# Minibinder substitutions against uroporphyrinogen-III synthase

The target is uroporphyrinogen-III synthase from the Rhizobium/Agrobacterium group.

Target sequence: MRILVTRPEQSGQKTAQMLERLGHQPVLLPLAAPAHHPEEMLDRLARHEGALAVTSAVAIEGLAMLGDRLLPYLDRPLYAVGPATAKSAEKAGFRQVVASSGDGGALADTIALHHETAPILYLAGCPRAKTFEQRLTERQIPFTVCESYAMHPLVYDRDTLRRLLVDNPIDVVLLYSTQTARRFFDLPIFAEMPGLLSSPRILCLSEAIAATVPPQYRRHAQAARSADEASLLALLPRS

Starting binder: MELTSAMKQILNYVRDNKLTAEEFAKFEYDYDFGFFENEETGEVIQVDSDDDDNMGKIKKDILENFDELLSR

Predicted structure:
């Protein structure tokens, strides 16, 4: 079957490989991607002398895009929210990585124990959990935020959407996210050609995602019994 | 039950924010963006993990054992 995958590129490629092994034909249409700001991060590193803090490996990915320009900053203390983020920072070459237990409260508490004298430079994403910033504020630890990356919508021209969705009709749509589902149903091609969604099955990872499906398509919508990829893909016929 | 790193992180958030089981149940893992989100409030739970394939199962396990796990 032709199965539409709306996941971000990296995750979507993994899902596509699983679908191919199951004998289906994946169609990739990512609707969001991280947008990194490596030049802004570099400017902030040059202007702020404090220790660094990160709550996601995605911020480290953005730093790594700087290549050799990151070298002058690798001796800065870096506080990582947990072991997975710390491992990424070490791979990027940071020499003074301090890991906390994996939550923003623990990260702020760890920073407090080290008595940093300059404001912390928080290399943050958008959206993000509020816990770290709230706890820093509660503990009166000075910090400044660099918006190092954001999840940003991908927009497709009409010809691209036509080639992917019209010229070869889709049989199934997989939805993994309420935010992505809303963007999918808001694609202008569906207002222009509402018949495109009249027959495909809409397989949702959860009931919350299924609830985002517009009423006119709800009869084709089904939620997985468990909110995991294996349970979602089990709804597909075997080849 | 043995607690994974991901479970410990989520349980710490639940304790720190004094969430009831009903309030925690409103957080859904967004497999595209890689975090739990409460769509009613916009609140996000980030989990530091190499592998997010089991986050739905972890949520289910926490909810099924909520009182026991939160007393630890």
């Amino acid at each position: 079957m032709r199965i539409l995958v709306t996941r971000p590129e990296q995750s979507g490629q993994k899902t596509a490989q699983m679908l191919e092994r199951l004998g289906h034909q994946p169609v990739l249409l990512p609707l969001a991607a991280p947008a990194h700001h490596p030049e802004e991060m570099l400017d902030r590193l040059a202007r702020h002398e404090g220790a660094l803090a990160v709550t996601s490996a995605v911020a480290i990915e953005g730093l790594a895009m700087l290549g050799d320009r990151l070298l002058p900053y690798l001796d800065r203390p870096l506080y990582a929210v947990g072991p997975a983020t710390a491992k990424s920072a070490e791979k990027a070459g940071f020499r003074q990585v301090v890991a906390s237990s994996g939550d923003g409260g623990a990260l702020a508490d760890t920073i407090a124990l080290h008595h940093e004298t300059a404001p912390i430079l928080y290399l943050a994403g958008c959206p993000r959990a509020k816990t770290f910033e709230q706890r820093l504020t509660e503990r009166q630890i000075p910090f400044t935020v660099c918006e190092s990356y954001a999840m940003h919508p991908l927009v497709y021209d009409r010809d691209t959407l036509r080639r992917l969705l019209v010229d070869n009709p889709i049989d199934v749509v997989l939805l993994y996210s309420t935010q992505t589902a809303r963007r999918f149903f808001d694609l202008p091609i569906f207002a222009e050609m509402p018949g495109l969604l009249s027959s495909p099955r809409i397989l949702c990872l959860s009931e919350a995602i299924a609830a985002t499906v517009p009423p006119q398509y709800r009869r084709h919508a089904q939620a997985a019994r468990s909110a995991d990829e294996a349970s979602l893909l089990a709804l597909l016929p075997r080849s | 039950m043995e607690l994974t790193s991901a479970m410990k992180q989520i349980l710490n958030y639940v304790r720190d924010n004094k969430l009831t089981a009903e309030e925690f149940a409103k957080f859904e893992y967004d497999y595209d963006f890689g975090f739990f989100e409460n769509e009613e409030t916009g609140e996000v739970i980030q989990v530091d993990s190499d592998d997010d394939d089991n986050m739905g199962k972890i949520k289910k396990d926490i909810l099924e054992n909520f009182d026991e796990l939160l007393s630890r």

All structures and binding outcomes here are computed predictions, not measurements.

## The loop at target R7 and the strand beside target R128

Trial 1 is D32->Q, and the predicted call is worse. Binder D32 sits in a loop, where it forms a salt bridge with target R7, hydrogen-bonds to T180 and rests against P8 and S177. Glutamine keeps the T180 bond and the P8 contact and reaches target A32, but loses R7 and S177. Binder D53 pairs with R7 instead, while the backbone bond from binder Y31 to R7 disappears. A short, charged side chain seems to suit this polar site better than a longer, neutral one.

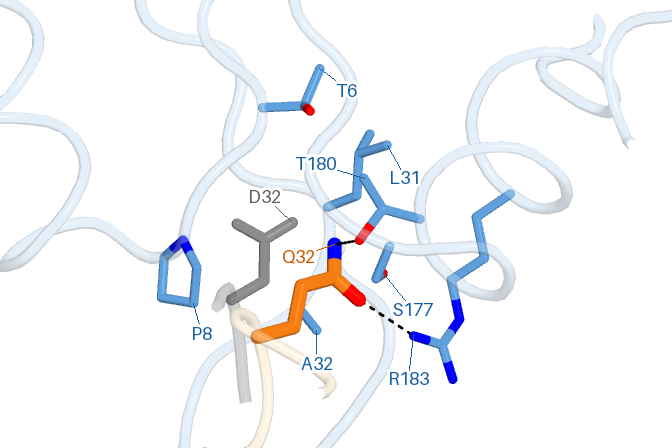
D32->Q near target P8, S177 and T180, with the old side chain in gray, the new one in orange and target residues in blue. Only one of the repeated predictions is pictured each time, with dashes for its possible hydrogen bonds; only those that persist from model to model count as bonds in the text.

Trial 2 makes V44->Q, after which the binder is expected to hold the target less tightly. Binder V44, on strand 3, lies against target R128. Glutamine contacts target A129 instead and bonds to its backbone, while binder Q46 loses both its own bond there and its R128 contact. The new side chain may simply take over a neighbor's partner, at the cost of the packing that valine supplies.

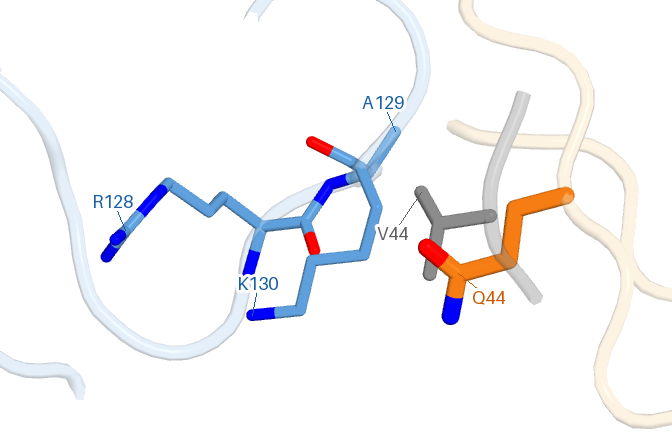
V44->Q beside target R128, A129 and K130.

## The helices and the loop after strand 3

Trial 3 combines D16->Q, D48->V and G56->V, and predicted affinity falls sharply. The variant cannot be placed reliably on the target, so only the old contacts offer clues. On helix 1 of the binder, D16 forms a salt bridge with target R135, though it also lies near the like-charged D103. Binder D48 hydrogen-bonds to the backbone of target A84 and T85 and to the T85 side chain, while binder G56, on helix 3, only grazes target A227. An aspartate is well suited to the exposed backbone NH groups at the start of a helix, and valine cannot accept those bonds. That is a plausible cost, but the substitutions are not tested separately.

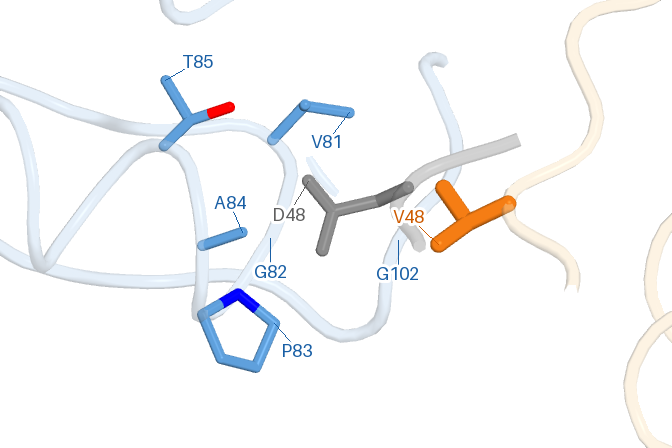
D48->V with target V81, G82, A84 and T85.

Trial 4 brings D32->L, Q46->Y and D48->L, and the predicted call is far worse. Again no dependable complex emerges. The leucines remove the binder carboxylates that engage target R7 and T85, and tyrosine replaces the amide that bonds to the backbone of target A129. These sites probably need polar partners more than hydrophobic bulk, although the share of each substitution is unknown.

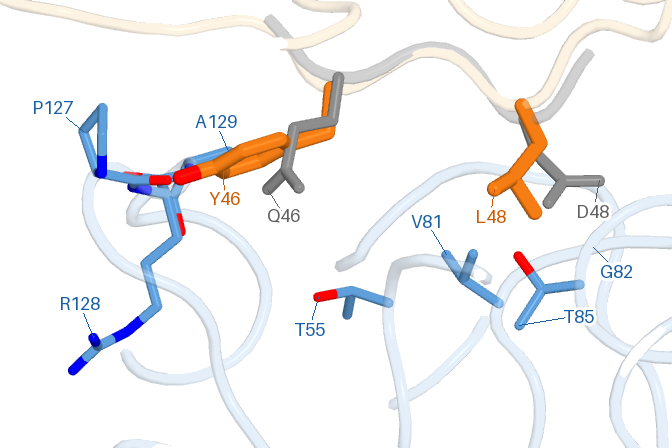
D48->L and Q46->Y laid onto the earlier design's pose, near target G82, T85, R128 and A129.

Trial 5 makes E2->K, and the binder is expected to bind about as tightly as the running best. Neither residue at this position near the binder's N terminus keeps any lasting contact with the target, which fits the lack of response to a charge reversal. Binder Y31 gains a contact with target A227, but the starting design remains the running best.

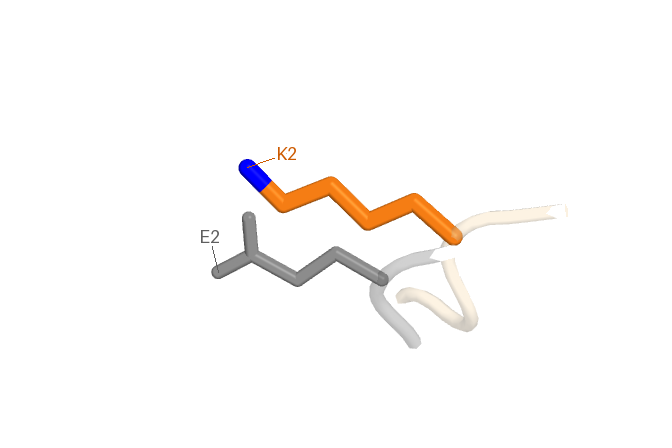
E2->K, with no target residue close enough to be drawn.

## Strand 2 and the loop leading into it

Trial 6 combines Y13->K, F35->M and Q46->I, and predicted affinity falls. Binder position 13 is marginal either way, brushing target T131. On strand 2, the ring of F35 lies against target P127, whereas methionine leaves it and only skims Q179. Binder I46 still meets target R128, but its side chain cannot hydrogen-bond to the A129 backbone, and binder V44 also loses its R128 contact. A looser hold on target P127 to A129 may explain the result.

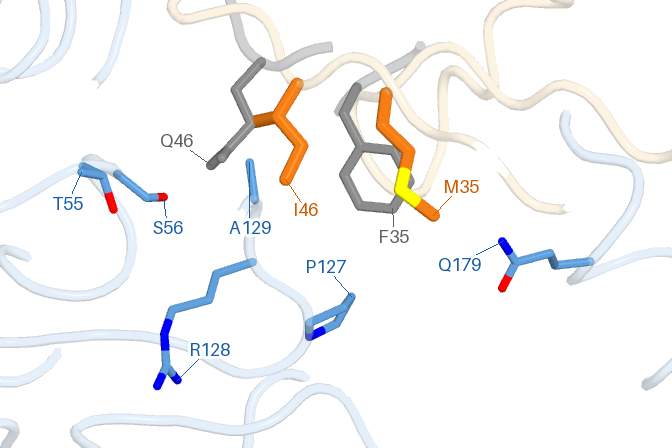
Q46->I and F35->M near target P127, R128, A129 and Q179.

Trial 7 is D32->Y, and the predicted call is worse. The ring settles against target P34 and M151, abandoning the aspartate's bonds to R7 and T180, and the binder shifts on the target. Binder F33 gains target Y149, but on helix 1, N12 and D16 lose their links to target D103 and R135. Tyrosine appears unable to stand in for the small, charged anchor, and its new contacts do not compensate.

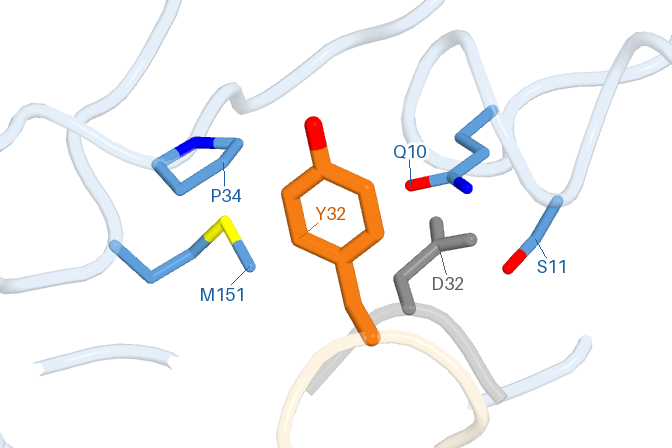
D32->Y with the old binder laid onto the new pose, near target P34 and M151.

Trial 8 makes Y31->M, after which the binder is expected to bind more tightly. Binder Y31 nestles against target Y176 and L205, bonding to R7 through its own backbone and also to the backbone of A227. Methionine gives up the A227 bond, keeps the rest and adds a backbone-to-backbone bond with Y176. The slimmer, flexible side chain may let the loop sit closer while still covering the hydrophobic patch. Elsewhere, binder D53 gains a bond to the backbone of target E229, though it now abuts the like-charged D228, and binder D50 loses its salt bridge with target K87. This variant becomes the running best.

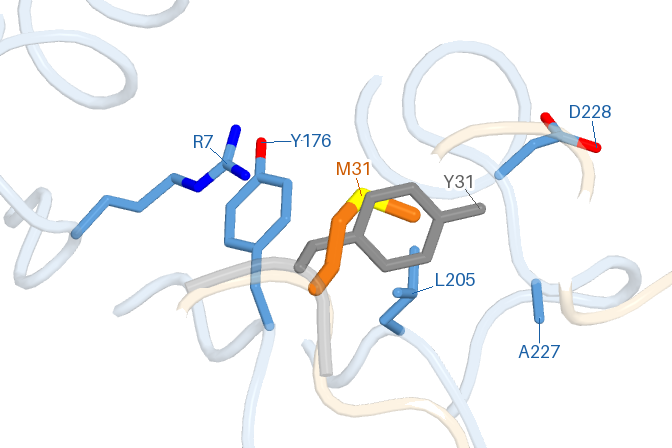
Y31->M among target R7, Y176, L205 and A227.

Trial 9 is E37->F, and predicted affinity stays about where it was. Binder E37, on strand 2, hydrogen-bonds to target Q179, and phenylalanine leans on the same residue instead. One kind of contact seems to offset the other, and the substitution is not kept.

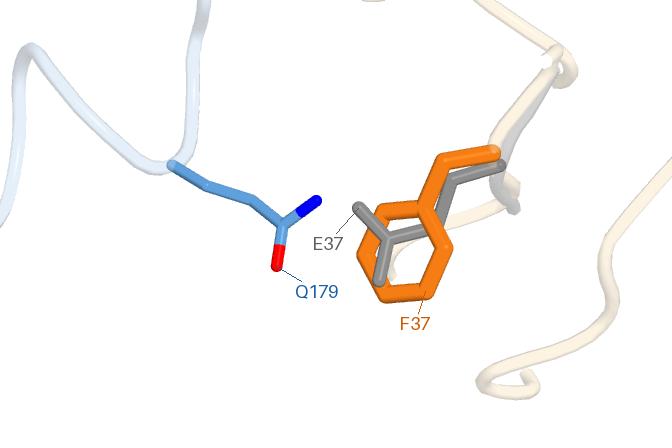
E37->F next to target Q179.

Trial 10 brings N17->Q, F33->E and F35->Y, and the predicted call is better. Binder E33 gives up the ring's contact with target A32, but stays against M151 and Q179 and adds a salt bridge with R183. Binder Y35 keeps an aromatic ring on target P127. On helix 1, the longer Q17 makes firm contact with target T131, which asparagine only grazes, and binder Y13 now rests there too. The charge pair and the closer helix could both contribute, and no variant separates them. All three substitutions enter the running best.

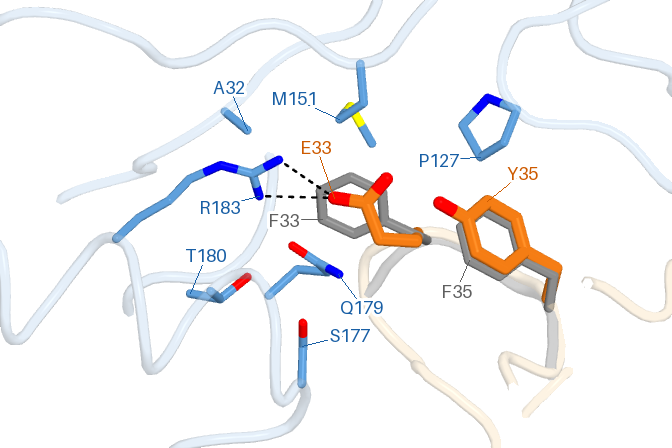
F33->E and F35->Y near target P127, M151, Q179 and R183.

## The binder's 46 to 53 loop

Trial 11 makes S49->T, and the binder is expected to bind more tightly. Serine and threonine both make only glancing contact with target A84, and the one change elsewhere puts binder D53 near the negative charge of target D228 again. The contacts do not explain the gain. T49 is carried into the running best.

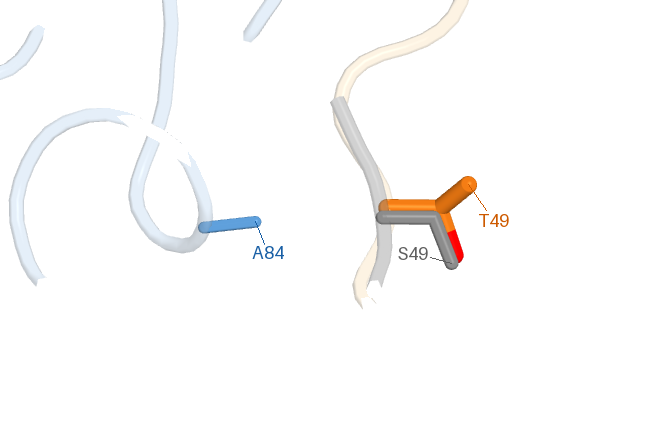
S49->T beside target A84.

Trial 12 combines V14->I, Q46->E and D53->N, and predicted affinity is essentially unchanged. Binder position 14 has no regular target partner before or after. Binder E46 reproduces the glutamine's contacts with target R128 and A129, including the hydrogen bond. Binder N53 removes the like-charge pairing with target D228 but also loses the bond to the E229 backbone, so the effects may cancel. None of these is kept.

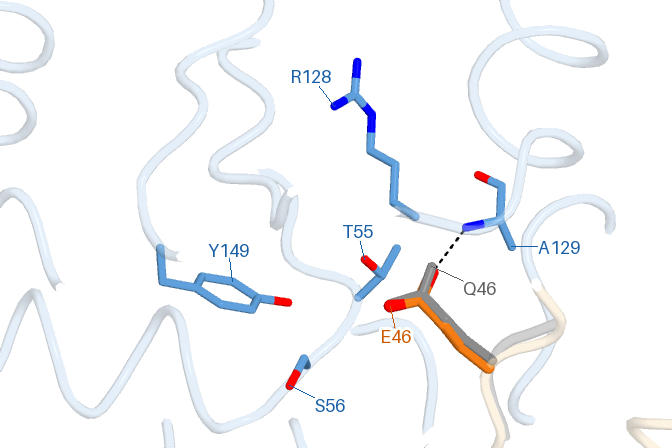
Q46->E near target S56, R128 and A129.

## Polar side chains across the interface

Trial 13 brings Q9->K, D32->N and Q46->N, and the predicted call is far worse. The binder adopts a different pose. Its K9 leaves target G102, its N32 moves from R7 and T180 to P127 and M151, and its N46 moves from R128 and A129 to L205 and A227. Losing the charge at 32 and shortening the side chain at 46 may release the original anchors, though neither can be blamed alone.

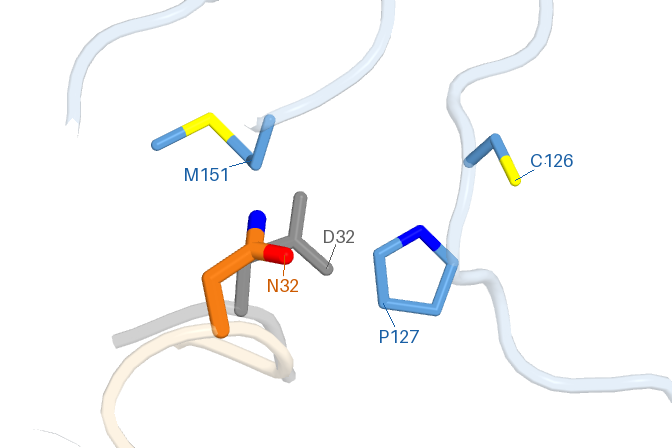
D32->N with the old binder laid onto the new pose, near target C126, P127 and M151.

Trial 14 makes D32->E, E37->Q and V44->E, after which the binder is expected to bind far less tightly. No trustworthy placement is found. In the running best, binder V44 touches target P127, R128 and A129, binder E37 bonds to target Q179, and binder D32 pairs with target R7. Glutamate keeps the charge at 32 but lengthens the side chain, so geometry may matter there too. Losing valine is another candidate, given trial 2, while position 37 tolerates a larger change in trial 9.

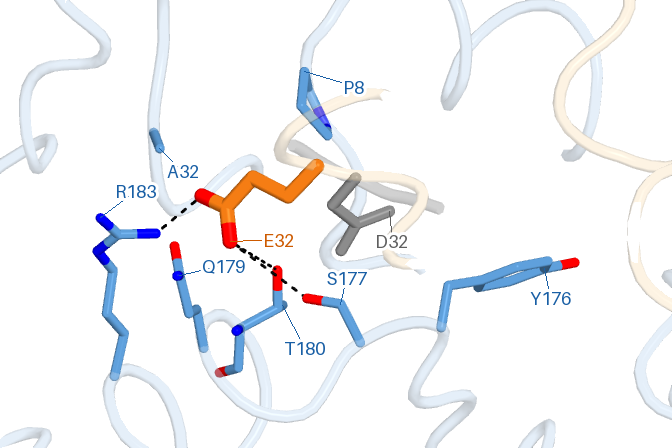
D32->E with target P8, S177, T180 and R183.

Trial 15 combines Y13->R, Q17->E and E33->T, and predicted affinity falls steeply. Binder R13 trades the ring's packing against target T131 for a hydrogen bond. In the running best, binder Q17 bonds to target K130 and Q134, whereas glutamate merely brushes T131. Binder T33 loses the salt bridge with target R183, and nearby the bond between binder M31 and target Y176 disappears. Helix 1 and the loop both seem to loosen, so the loss cannot be assigned to one substitution.

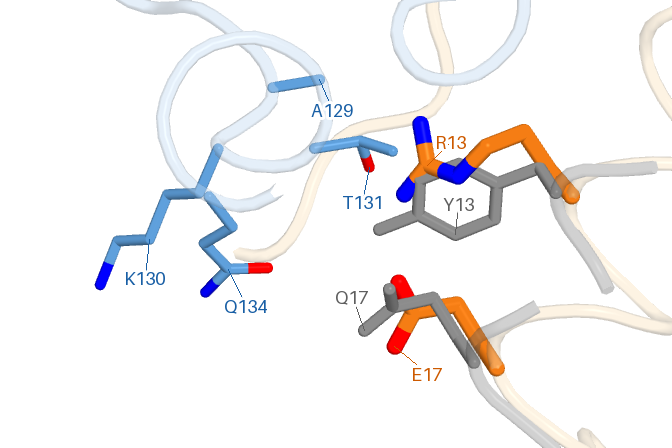
Y13->R and Q17->E near target K130, T131 and Q134.

## What the target favors

The best design overall comes from trial 11. It carries N17->Q, Y31->M, F33->E, F35->Y and S49->T, and is predicted to bind far better than the start, with a confidently modelled interface.

Final binder: MELTSAMKQILNYVRDQKLTAEEFAKFEYDMDEGYFENEETGEVIQVDTDDDDNMGKIKKDILENFDELLSR

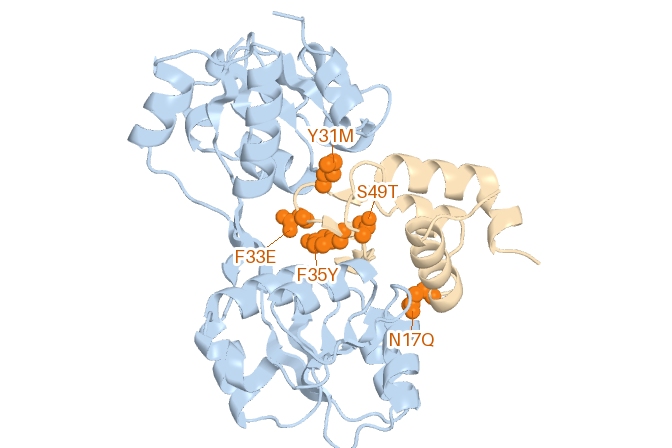
The whole final complex, with the target in pale blue, the binder in pale orange and the side chains that differ from the start as orange spheres.

The predictions favor a binder loop with flexible, hydrophobic M31 against target Y176 and L205, short, acidic D32 at target R7 and T180, and E33 reaching target R183. Every variant that replaces D32 fares worse. Along target P127 to A129, they favor an aromatic ring at binder position 35, valine at 44, and glutamine or glutamate at 46. Binder D48 bonds to target A84 and T85, and on helix 1, Y13, D16 and Q17 meet the target helix from K130 to R135. Support for these residues, and for positions 33, 35 and 46, comes only from combined substitutions. Threonine is preferred at binder position 49 for no evident reason, while positions 2, 14, 37 and 53 tolerate the changes tried.

The predictions argue against hydrophobic replacements for the binder's polar anchors at 32, 46 and 48, against longer polar side chains at 44, and against assuming that a similar residue can stand in for D32.